# A nanobody against the helix-and-loop face of a PIN-family toxin

The target, a putative PIN-family toxin component of a toxin-antitoxin system from Sphaerochaeta, poses a problem of mixed chemistry. Its site combines nonpolar side chains, mostly on helices, with acidic and basic residues on both helices and loops. A binder has to cover the oily surface without burying charges that have no partner. Every structure and binding outcome described here was computed, and none was measured.

Target sequence, possibly a single domain of the protein: MRRLFVVIDTNVLVSAMIKYDSNPGQVIEFAFKGEFIPVLNEQIVSEYKEVLARPKFKLTEELISFIIDGIVDKAVMIEAEEIKIDMPDPKDVVFYAVTMEAKKLTDTYLVTGNLKHFPSRSFIVTPKQLLEVLSLRR

Starting nanobody: EVQLQASGGGLVQAGGSLRLSCAASRSVSDFILMGWYRQAPGKQRELVASIFRLGATIYPDSVKGRFAISRDNAENTVYLQMNSLKPEDTAVYYCNTFEGGQGEFWGQGTQVTVSS

This is the structural model for those sequences.
């Protein structure tokens, strides 16, 4: 069975680095273990770097780069044209746009800690829901 | 806070192997990440291996396939197995930990010298 594509909202990565013994932590670990294929573009990578660099997370630039390079090593880079859609946070549009482009290729999910920021769709899920999807496909 | 004690460095010929150990004063399962860094004279420190709490590992291309990080929760110890050593692996090796909300904690270094 073909591995899933997963677009990871930044808040999932942040949650994993705050409390790893959690569903977000397990999602990130599954990305490193190759249980799914992360989907990124340059804008998403830049946002990961910017957000993780916030002083309250106490991550060094070196560690941030190492984590992100590790995800990129497992990932497929997909660029998407801007989608005109009304979202509570305009910065979230890129995650949805990349998800829609990736879905043209294969089964794709967007995993987020905050479903309220996105349209209600069966392929936009929480970390807990993604882990359930992955367990059913094994 | 945590105390980290790195050991196992030494002099080895190119092509040889060494195993570094890092004993922690707290359970190693408490940390999001544990890792090994190295610093050669006149160079920036670089991360060469990390292990996540659930066992996933990350390596840079320079050591991938030659170095292996592992963890023994019962011994509160993290290891770095270094195989096929090259002169350019010569450095002081440091272990560290990352705890969410607390940041990084560092051990003292152990010298690894690889002769041709």
């Amino acid at each position: 069975m073909r591995r899933l594509f997963v677009v990871i909202d930044t808040n999932v990565l942040v949650s994993a680095m705050i409390k790893y013994d959690s569903n977000p932590g397990q999602v990130i670990e599954f990305a490193f273990k190759g249980e799914f294929i992360p989907v990124l573009n340059e804008q998403i990578v830049s946002e990961y770097k910017e957000v993780l660099a916030r002083p309250k997370f106490k991550l060094t630039e070196e560690l941030i780069s190492f984590i992100i390079d590790g995800i990129v090593d497992k990932a497929v880079m997909i660029e998407a044209e801007e989608i005109k859609i009304d979202m509570p946070d305009p910065k979230d549009v890129v995650f949805y746009a990349v998800t829609m482009e990736a879905k043209k290729l294969t089964d794709t999910y967007l995993v987020t800690g905050n479903l309220k920021h996105f349209p209600s769709r069966s392929f936009i899920v929480t970390p807990k829901q993604l882990l359930e999807v992955l367990s059913l496909r094994r | 806070e945590v105390q980290l004690q790195a050991s196992g460095g030494g002099l080895v010929q190119a092509g040889g192997s060494l195993r570094l150990s890092c004993a922690a004063s707290r359970s190693v399962s408490d940390f999001i990440l544990m890792g090994w860094y190295r610093q050669a004279p006149g160079k920036q420190r670089e991360l060469v291996a990390s292990i996540f709490r659930l066992g996933a590992t990350i390596y840079p291309d320079s050591v991938k396939g030659r170095f292996a990080i592992s963890r023994d929760n019962a011994e509160n110890t993290v290891y770095l197995q270094m195989n096929s050593l090259k002169p350019e692996d010569t450095a002081v090796y440091y272990c560290n930990t990352f705890e969410g909300g607390q940041g990084e904690f560092w051990g003292q270094g152990t010298q690894v010298t690889v002769s041709s």

Numbering is sequential along each chain, not by an antibody scheme. Each candidate was made from, and compared with, the best design up to that point, called the reference.

In the starting model, the binder's CDR1 and CDR3 lay against target M17 and L63, while CDR2 covered target Y20, E29 and F32. The nanobody framework also took part, packing on target F66 and forming salt bridges with target E62 and D73.

## CDR1 and CDR2 along the target's Y20 loop

With I32→T in CDR1, predicted affinity increased. The isoleucine had packed against target M17 and Y20. Threonine kept the M17 contact and added a hydrogen bond to that residue's backbone. It is branched like isoleucine but carries a hydroxyl, which may have suited a spot where a nonpolar side chain and accessible backbone lie together. This candidate became the reference.

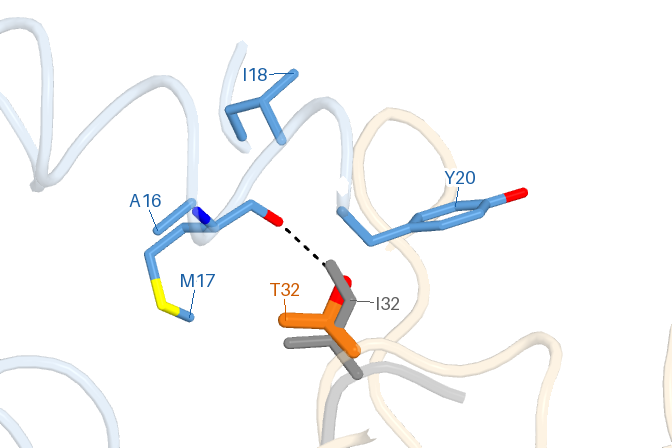
I32→T beside target M17 and Y20, with the old side chain in gray, the new one in orange and target residues in blue. Here and below, any dashes link polar atoms that lie close in one sampled model; some don't hold up in repeat predictions, and the text doesn't count them.

The CDR2 replacement L54→I was predicted to be severely damaging. Leucine had packed on target Q26 and E29, with backbone hydrogen bonds to target E29 and K33. The variant gave no reliable bound model, so its contacts could not be compared. Isoleucine branches closer to the backbone and may have disturbed the CDR2 turn. It was not kept.

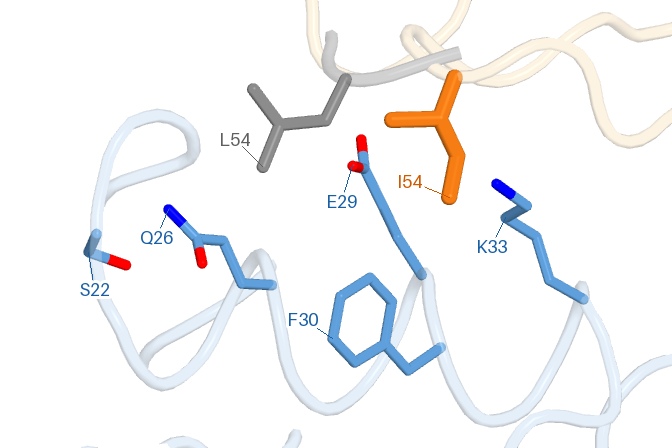
L54→I near target Q26, E29 and K33.

At the same position, L54→R improved predicted binding. Arginine preserved leucine's packing and backbone hydrogen bonds. It also formed salt bridges with target D21 and E29 and a hydrogen bond to the backbone of target S22. Its long stem could apparently stand in for leucine while its charged tip reached the acidic surroundings. R54 was carried forward.

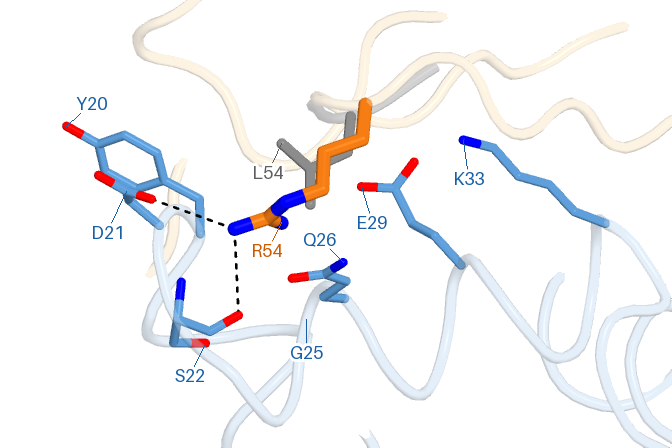
L54→R among target D21, S22, Q26 and E29.

The modelled interface improved with R53→S/I58→L, both in CDR2. Binder R53 had packed on target Y20 and D21 and formed a salt bridge with D21, whereas serine only grazed Y20. Leucine at 58 kept isoleucine's contacts with target F32 and F66 and extended to target G70.

Other contacts shifted too. Binder R54 gained packing on target Y20 and a hydrogen bond to target Q26, but lost its backbone bond to target E29. Binder L47 gained packing on target E62, while binder T32 left target M17 and binder F52 left target E29. Less crowding between adjacent arginines and a closer fit at 58 were both plausible causes, and neither was isolated. The pair entered the reference.

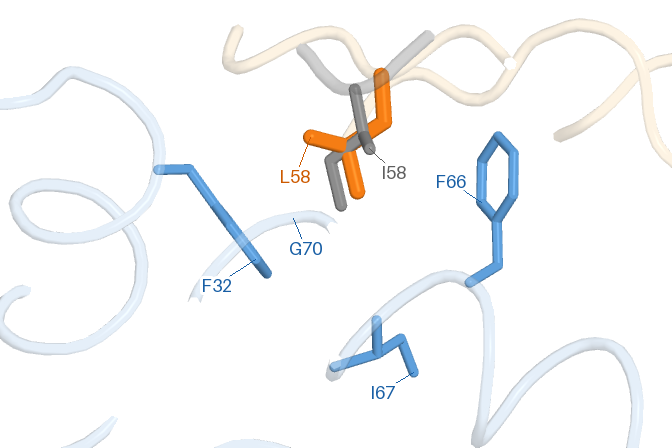
I58→L against target F32, F66 and G70.

Predicted binding was essentially unchanged by the reversal R54→L. Leucine packed on the same target residues, Y20, Q26 and E29, without the D21 salt bridge or the Q26 hydrogen bond, and binder T32 regained target M17. Arginine's earlier advantage thus seemed to depend on the surrounding sequence, and packing could suffice here. The reference kept R54.

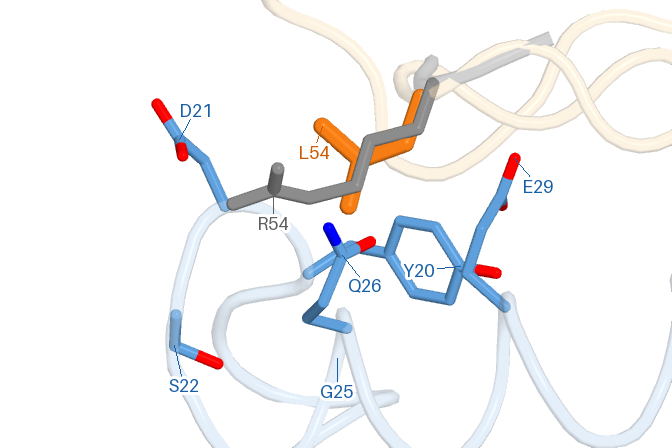
R54→L near target Y20, D21, Q26 and E29.

## CDR3 and the aromatic surface

In CDR3, G101→L was predicted to be tolerated, with no clear gain. The backbone hydrogen bond that glycine made to target K58 survived, and leucine added packing on target I18 and F57. There was evidently room for a side chain, but covering more nonpolar surface did not by itself help. G101 stayed.

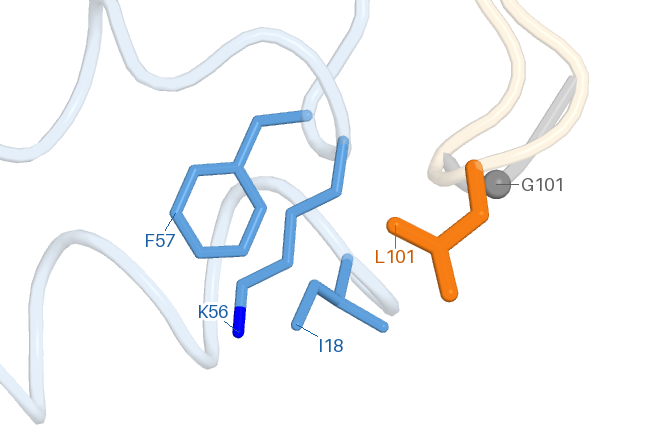
G101→L beside target I18 and F57.

Predicted affinity decreased sharply with F52→Y/R54→Y. Binder F52 had packed on target Y20 and F32, and R54 had lain across target Y20, Q26 and E29 while pairing with D21. No dependable pose emerged for the variant. A hydroxyl pushed into nonpolar packing at 52, or a rigid ring replacing a flexible cation at 54, could each have been responsible. Both were discarded.

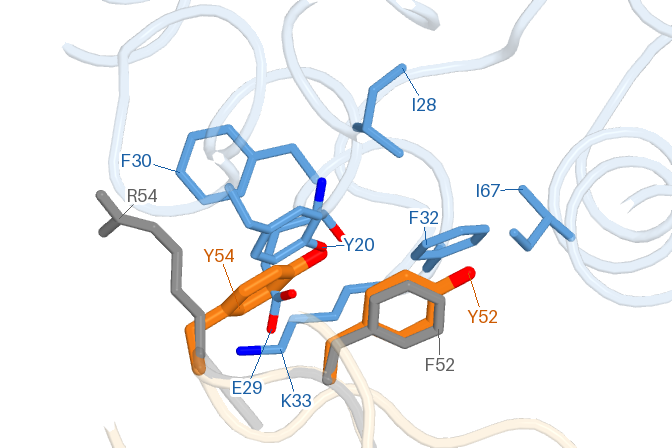
F52→Y/R54→Y, laid onto the earlier design's pose, near target Y20, E29 and F32.

Restoring isoleucine through T32→I left predicted binding about where it was. In this reference, threonine packed only on target Y20 and no longer made its hydrogen bond to the target M17 backbone. Isoleucine touched both residues. The absence of that bond may explain why the two small branched side chains now performed alike. T32 was retained.

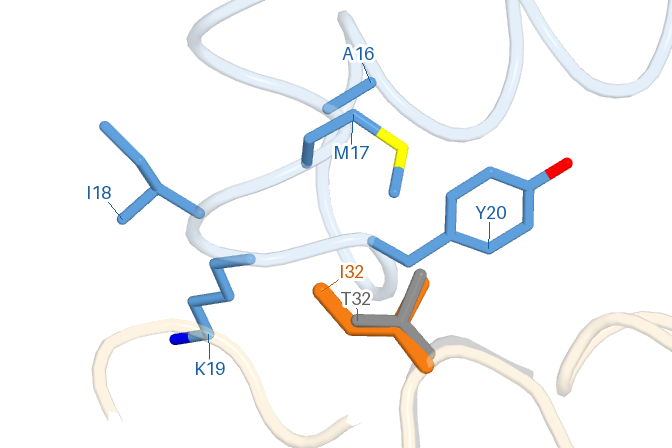
T32→I next to target M17 and Y20.

## The nonpolar patches around target F66 and M17

The modelled interface deteriorated greatly with L58→P/F98→W. Proline still touched target F32 and F66 but no longer reached G70. In CDR3, phenylalanine had packed on target M17, L59 and L63. Tryptophan exchanged the L63 contact for packing and a backbone hydrogen bond at target F57. Binder L33 also lost target L63, binder Y37 lost target E62, and binder G55 lost its hydrogen bond to target E29. Such scattered losses suggested a shifted fit, which either proline's constrained backbone or the larger ring could have caused. Neither was kept.

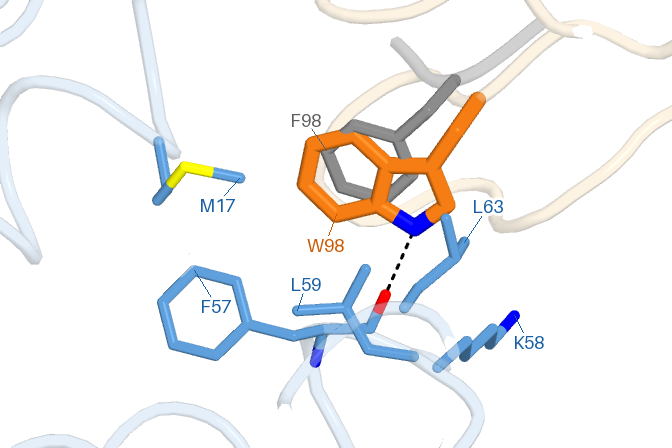
F98→W among target M17, F57, L59 and L63.

For L58→M/G101→A, predicted binding was much reduced. Methionine packed on target F32 and F66 but missed G70, and alanine preserved the backbone hydrogen bond to target K58. Since the larger leucine had been tolerated at 101, the flexible methionine was the likelier cause, although it was not tested alone. The small change in contacts did not account for so large a loss, and the reference stood.

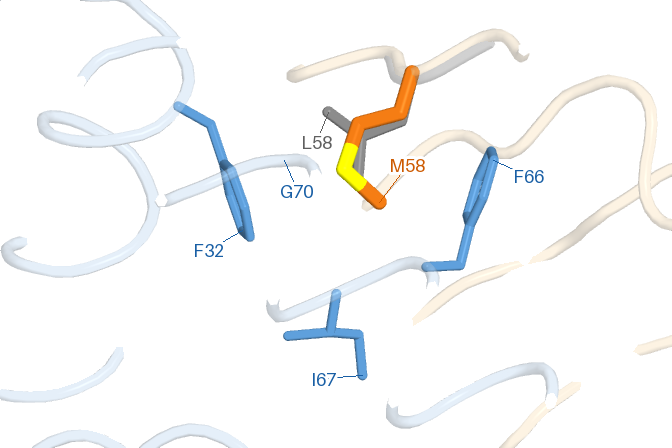
L58→M against target F32, F66 and G70.

The combination L33→I/L58→I decreased predicted affinity. In CDR1, isoleucine at 33 kept leucine's contact with target L63 and added I67. Isoleucine at 58 touched the same target residues as leucine, F32, F66 and G70. Binder F98, however, lost target M17. Moving a branch toward the backbone at either position may have altered the neighbouring packing. Both leucines were retained.

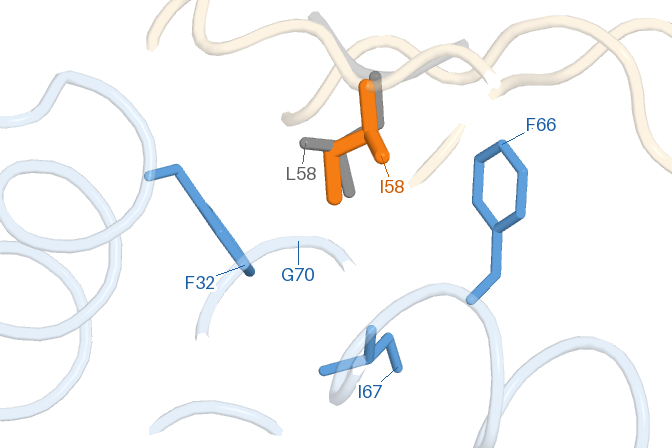
L58→I beside target F32, F66 and G70.

## The CDR2 turn and its neighbours

G55→R was predicted to be highly damaging. The backbone hydrogen bond to target E29 remained, and arginine formed no salt bridge despite the nearby acid. The contacts did not explain the loss. Glycine can adopt backbone angles that strain other residues, and this turn may have relied on that freedom. G55 stayed.

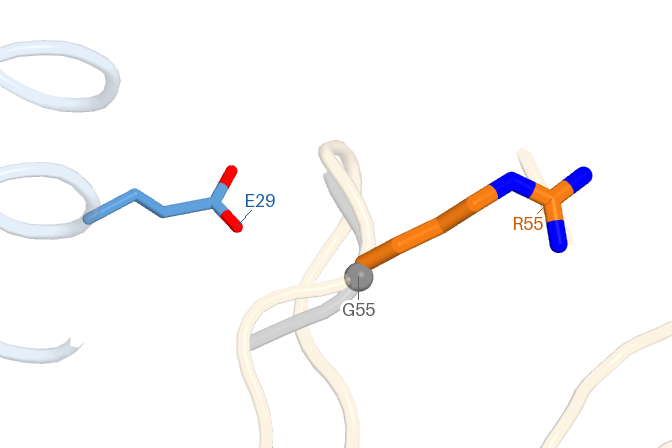
G55→R near target E29.

With R54→Y/G103→Q, predicted binding fell steeply. Tyrosine packed on target Y20, D21, Q26 and E29, and made a backbone hydrogen bond to target K33. It replaced the D21 salt bridge with a hydrogen bond and lacked arginine's bond to Q26. In CDR3, glycine at 103 had only brushed target K58, and glutamine found no lasting partner. Binder F98 lost target M17, and binder G101 lost its bond to target K58.

Leucine had done without the salt bridge at 54, so lost charge alone was an unlikely explanation. The ring's bulk or a disturbed CDR3 could have been the cause. The pair was dropped.

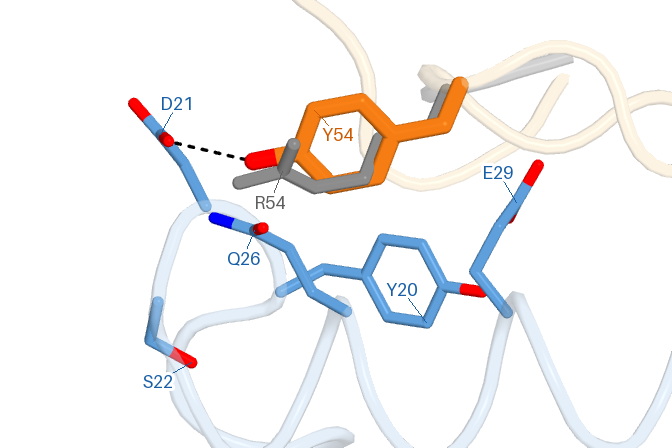
R54→Y among target Y20, D21, Q26 and E29.

The larger ring of F52→W was predicted to be tolerated, though no better. Phenylalanine had packed on target Y20 and F32. Tryptophan kept F32, gave up Y20, and reached target M17, E29 and I67. The position apparently had room for a bigger aromatic group, so size alone probably did not explain the earlier result involving tyrosine at 52. F52 remained in the reference.

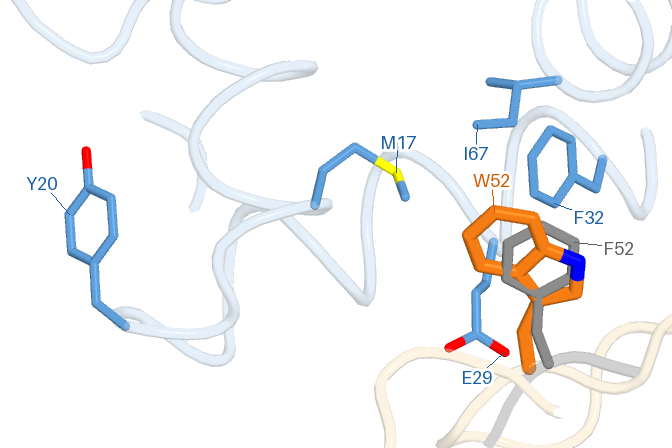
F52→W surrounded by target M17, Y20, E29, F32 and I67.

## Either side of target F32 and F66

Predicted affinity decreased greatly with F52→H/L58→R. Both original residues had packed on target F32, with binder F52 also covering target Y20 and binder L58 covering target F66 and G70. The variant could not be placed on the target with confidence. Putting polar groups on both sides of this nonpolar patch was a plausible cause, but their shares could not be separated. Neither was adopted.

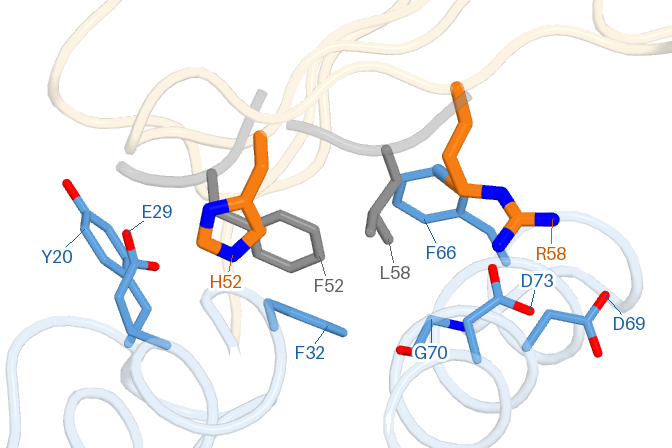
F52→H/L58→R near target Y20, F32, F66 and D73.

The pair L58→R/F98→L also reduced predicted binding by a wide margin. Arginine packed on target F66 and G70, hydrogen-bonded to the F66 backbone and formed a salt bridge with target D73, but it left target F32. Leucine at 98 kept only target L59, giving up M17 and L63. Binder E104 gained a hydrogen bond to target T60, while binder G101 lost its bond to target K58. The new polar contacts apparently could not make up for thinner packing at the two positions. The reference was unchanged.

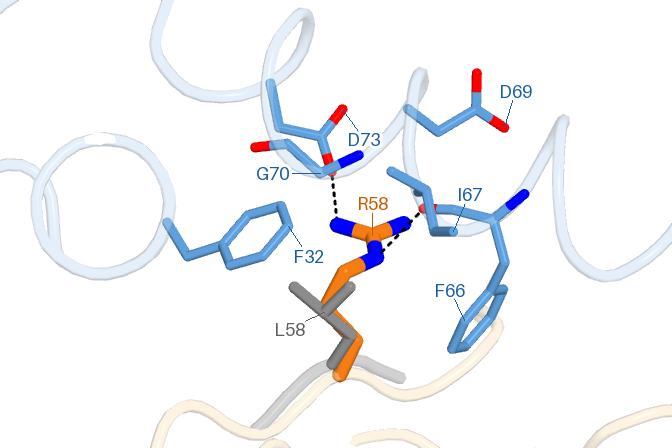
L58→R beside target F32, F66, G70 and D73.

## Side chains facing target Y20

S53→K made no appreciable difference to predicted affinity. Serine had made only glancing contact with target Y20. Lysine packed against it, but formed no salt bridge with target D21. With both a short polar residue and a long basic one accepted, position 53 seemed to contribute little directly. S53 was kept.

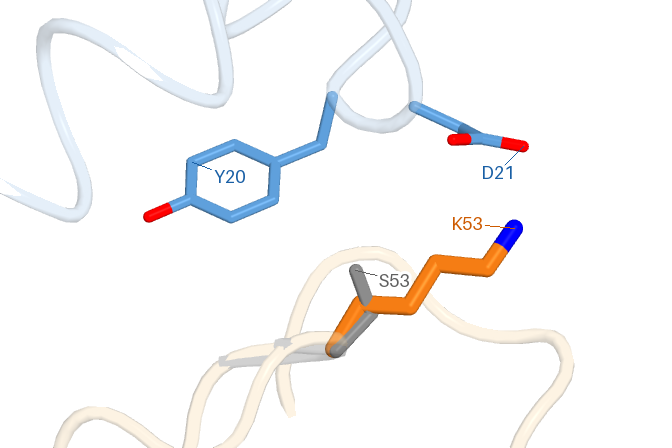
S53→K near target Y20 and D21.

With T32→W, the modelled interface deteriorated markedly. Tryptophan kept threonine's contact with target Y20 and added M17. Binder R54 gained a backbone hydrogen bond to target K33 and lost its bond to target Q26. Isoleucine had touched the same M17 and Y20 without penalty, so the ring's bulk was the likely problem. T32 stayed.

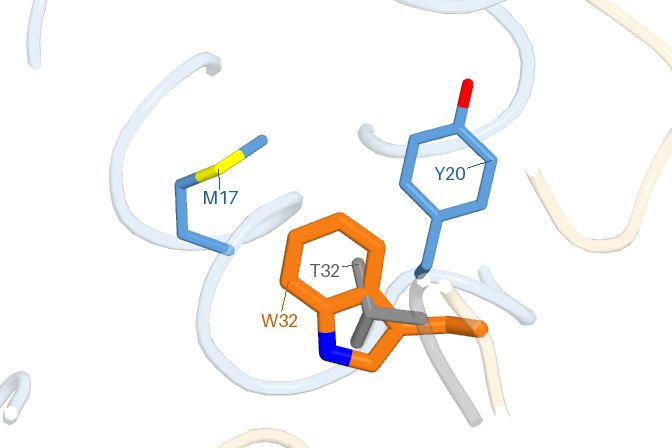
T32→W against target M17 and Y20.

## What the target wants from a binder

The best design overall carried I32→T/R53→S/L54→R/I58→L. Its predicted binding was far better than that of the starting nanobody, and its interface was modelled with confidence.

Final nanobody: EVQLQASGGGLVQAGGSLRLSCAASRSVSDFTLMGWYRQAPGKQRELVASIFSRGATLYPDSVKGRFAISRDNAENTVYLQMNSLKPEDTAVYYCNTFEGGQGEFWGQGTQVTVSS

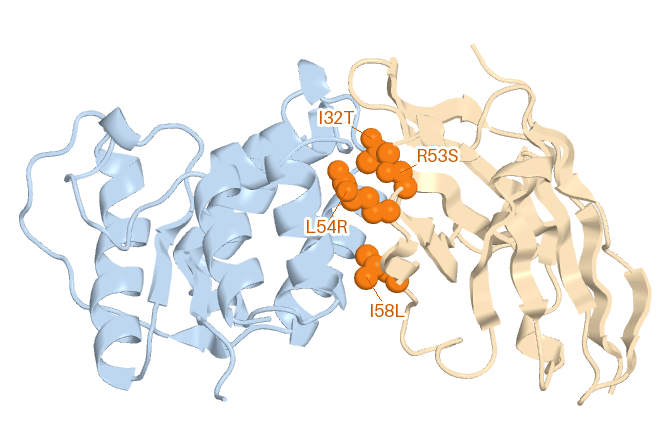
The final complex, with the target in pale blue, the binder in pale orange and the side chains that differ from the start as orange spheres.

The predictions favor nonpolar coverage of the helices. Binder position 52 suited phenylalanine or tryptophan against target F32, and leucine at 58 spanned target F32, F66 and G70. Binder F98 covered target M17, L59 and L63, with binder L33 also on L63. Every candidate that changed L33, L58 or F98 in the final design had reduced predicted binding, but each carried a second replacement, so the individual preferences remain uncertain. Binder Y37, L47, S50 and P60 supported the interface around target E62 and F66, and were never varied.

Along the Y20 loop and target E29, the predictions favor a small branched residue at binder position 32, arginine or leucine at 54, and glycine at 55. The backbones of binder G55 and A56 bonded to target E29, and that of binder G101 to target K58. Positions 53 and 101 allowed some latitude.

The clearest replacements to avoid, each predicted to be very damaging on its own, were tryptophan at 32, isoleucine at 54 and arginine at 55. Tyrosine at 54 and polar groups at 52 or 58 were suspect on the evidence of paired replacements. Extra contacts alone were a poor guide, and the predictions favor side chains that fit while preserving the nonpolar packing and the shape of the CDR2 turn.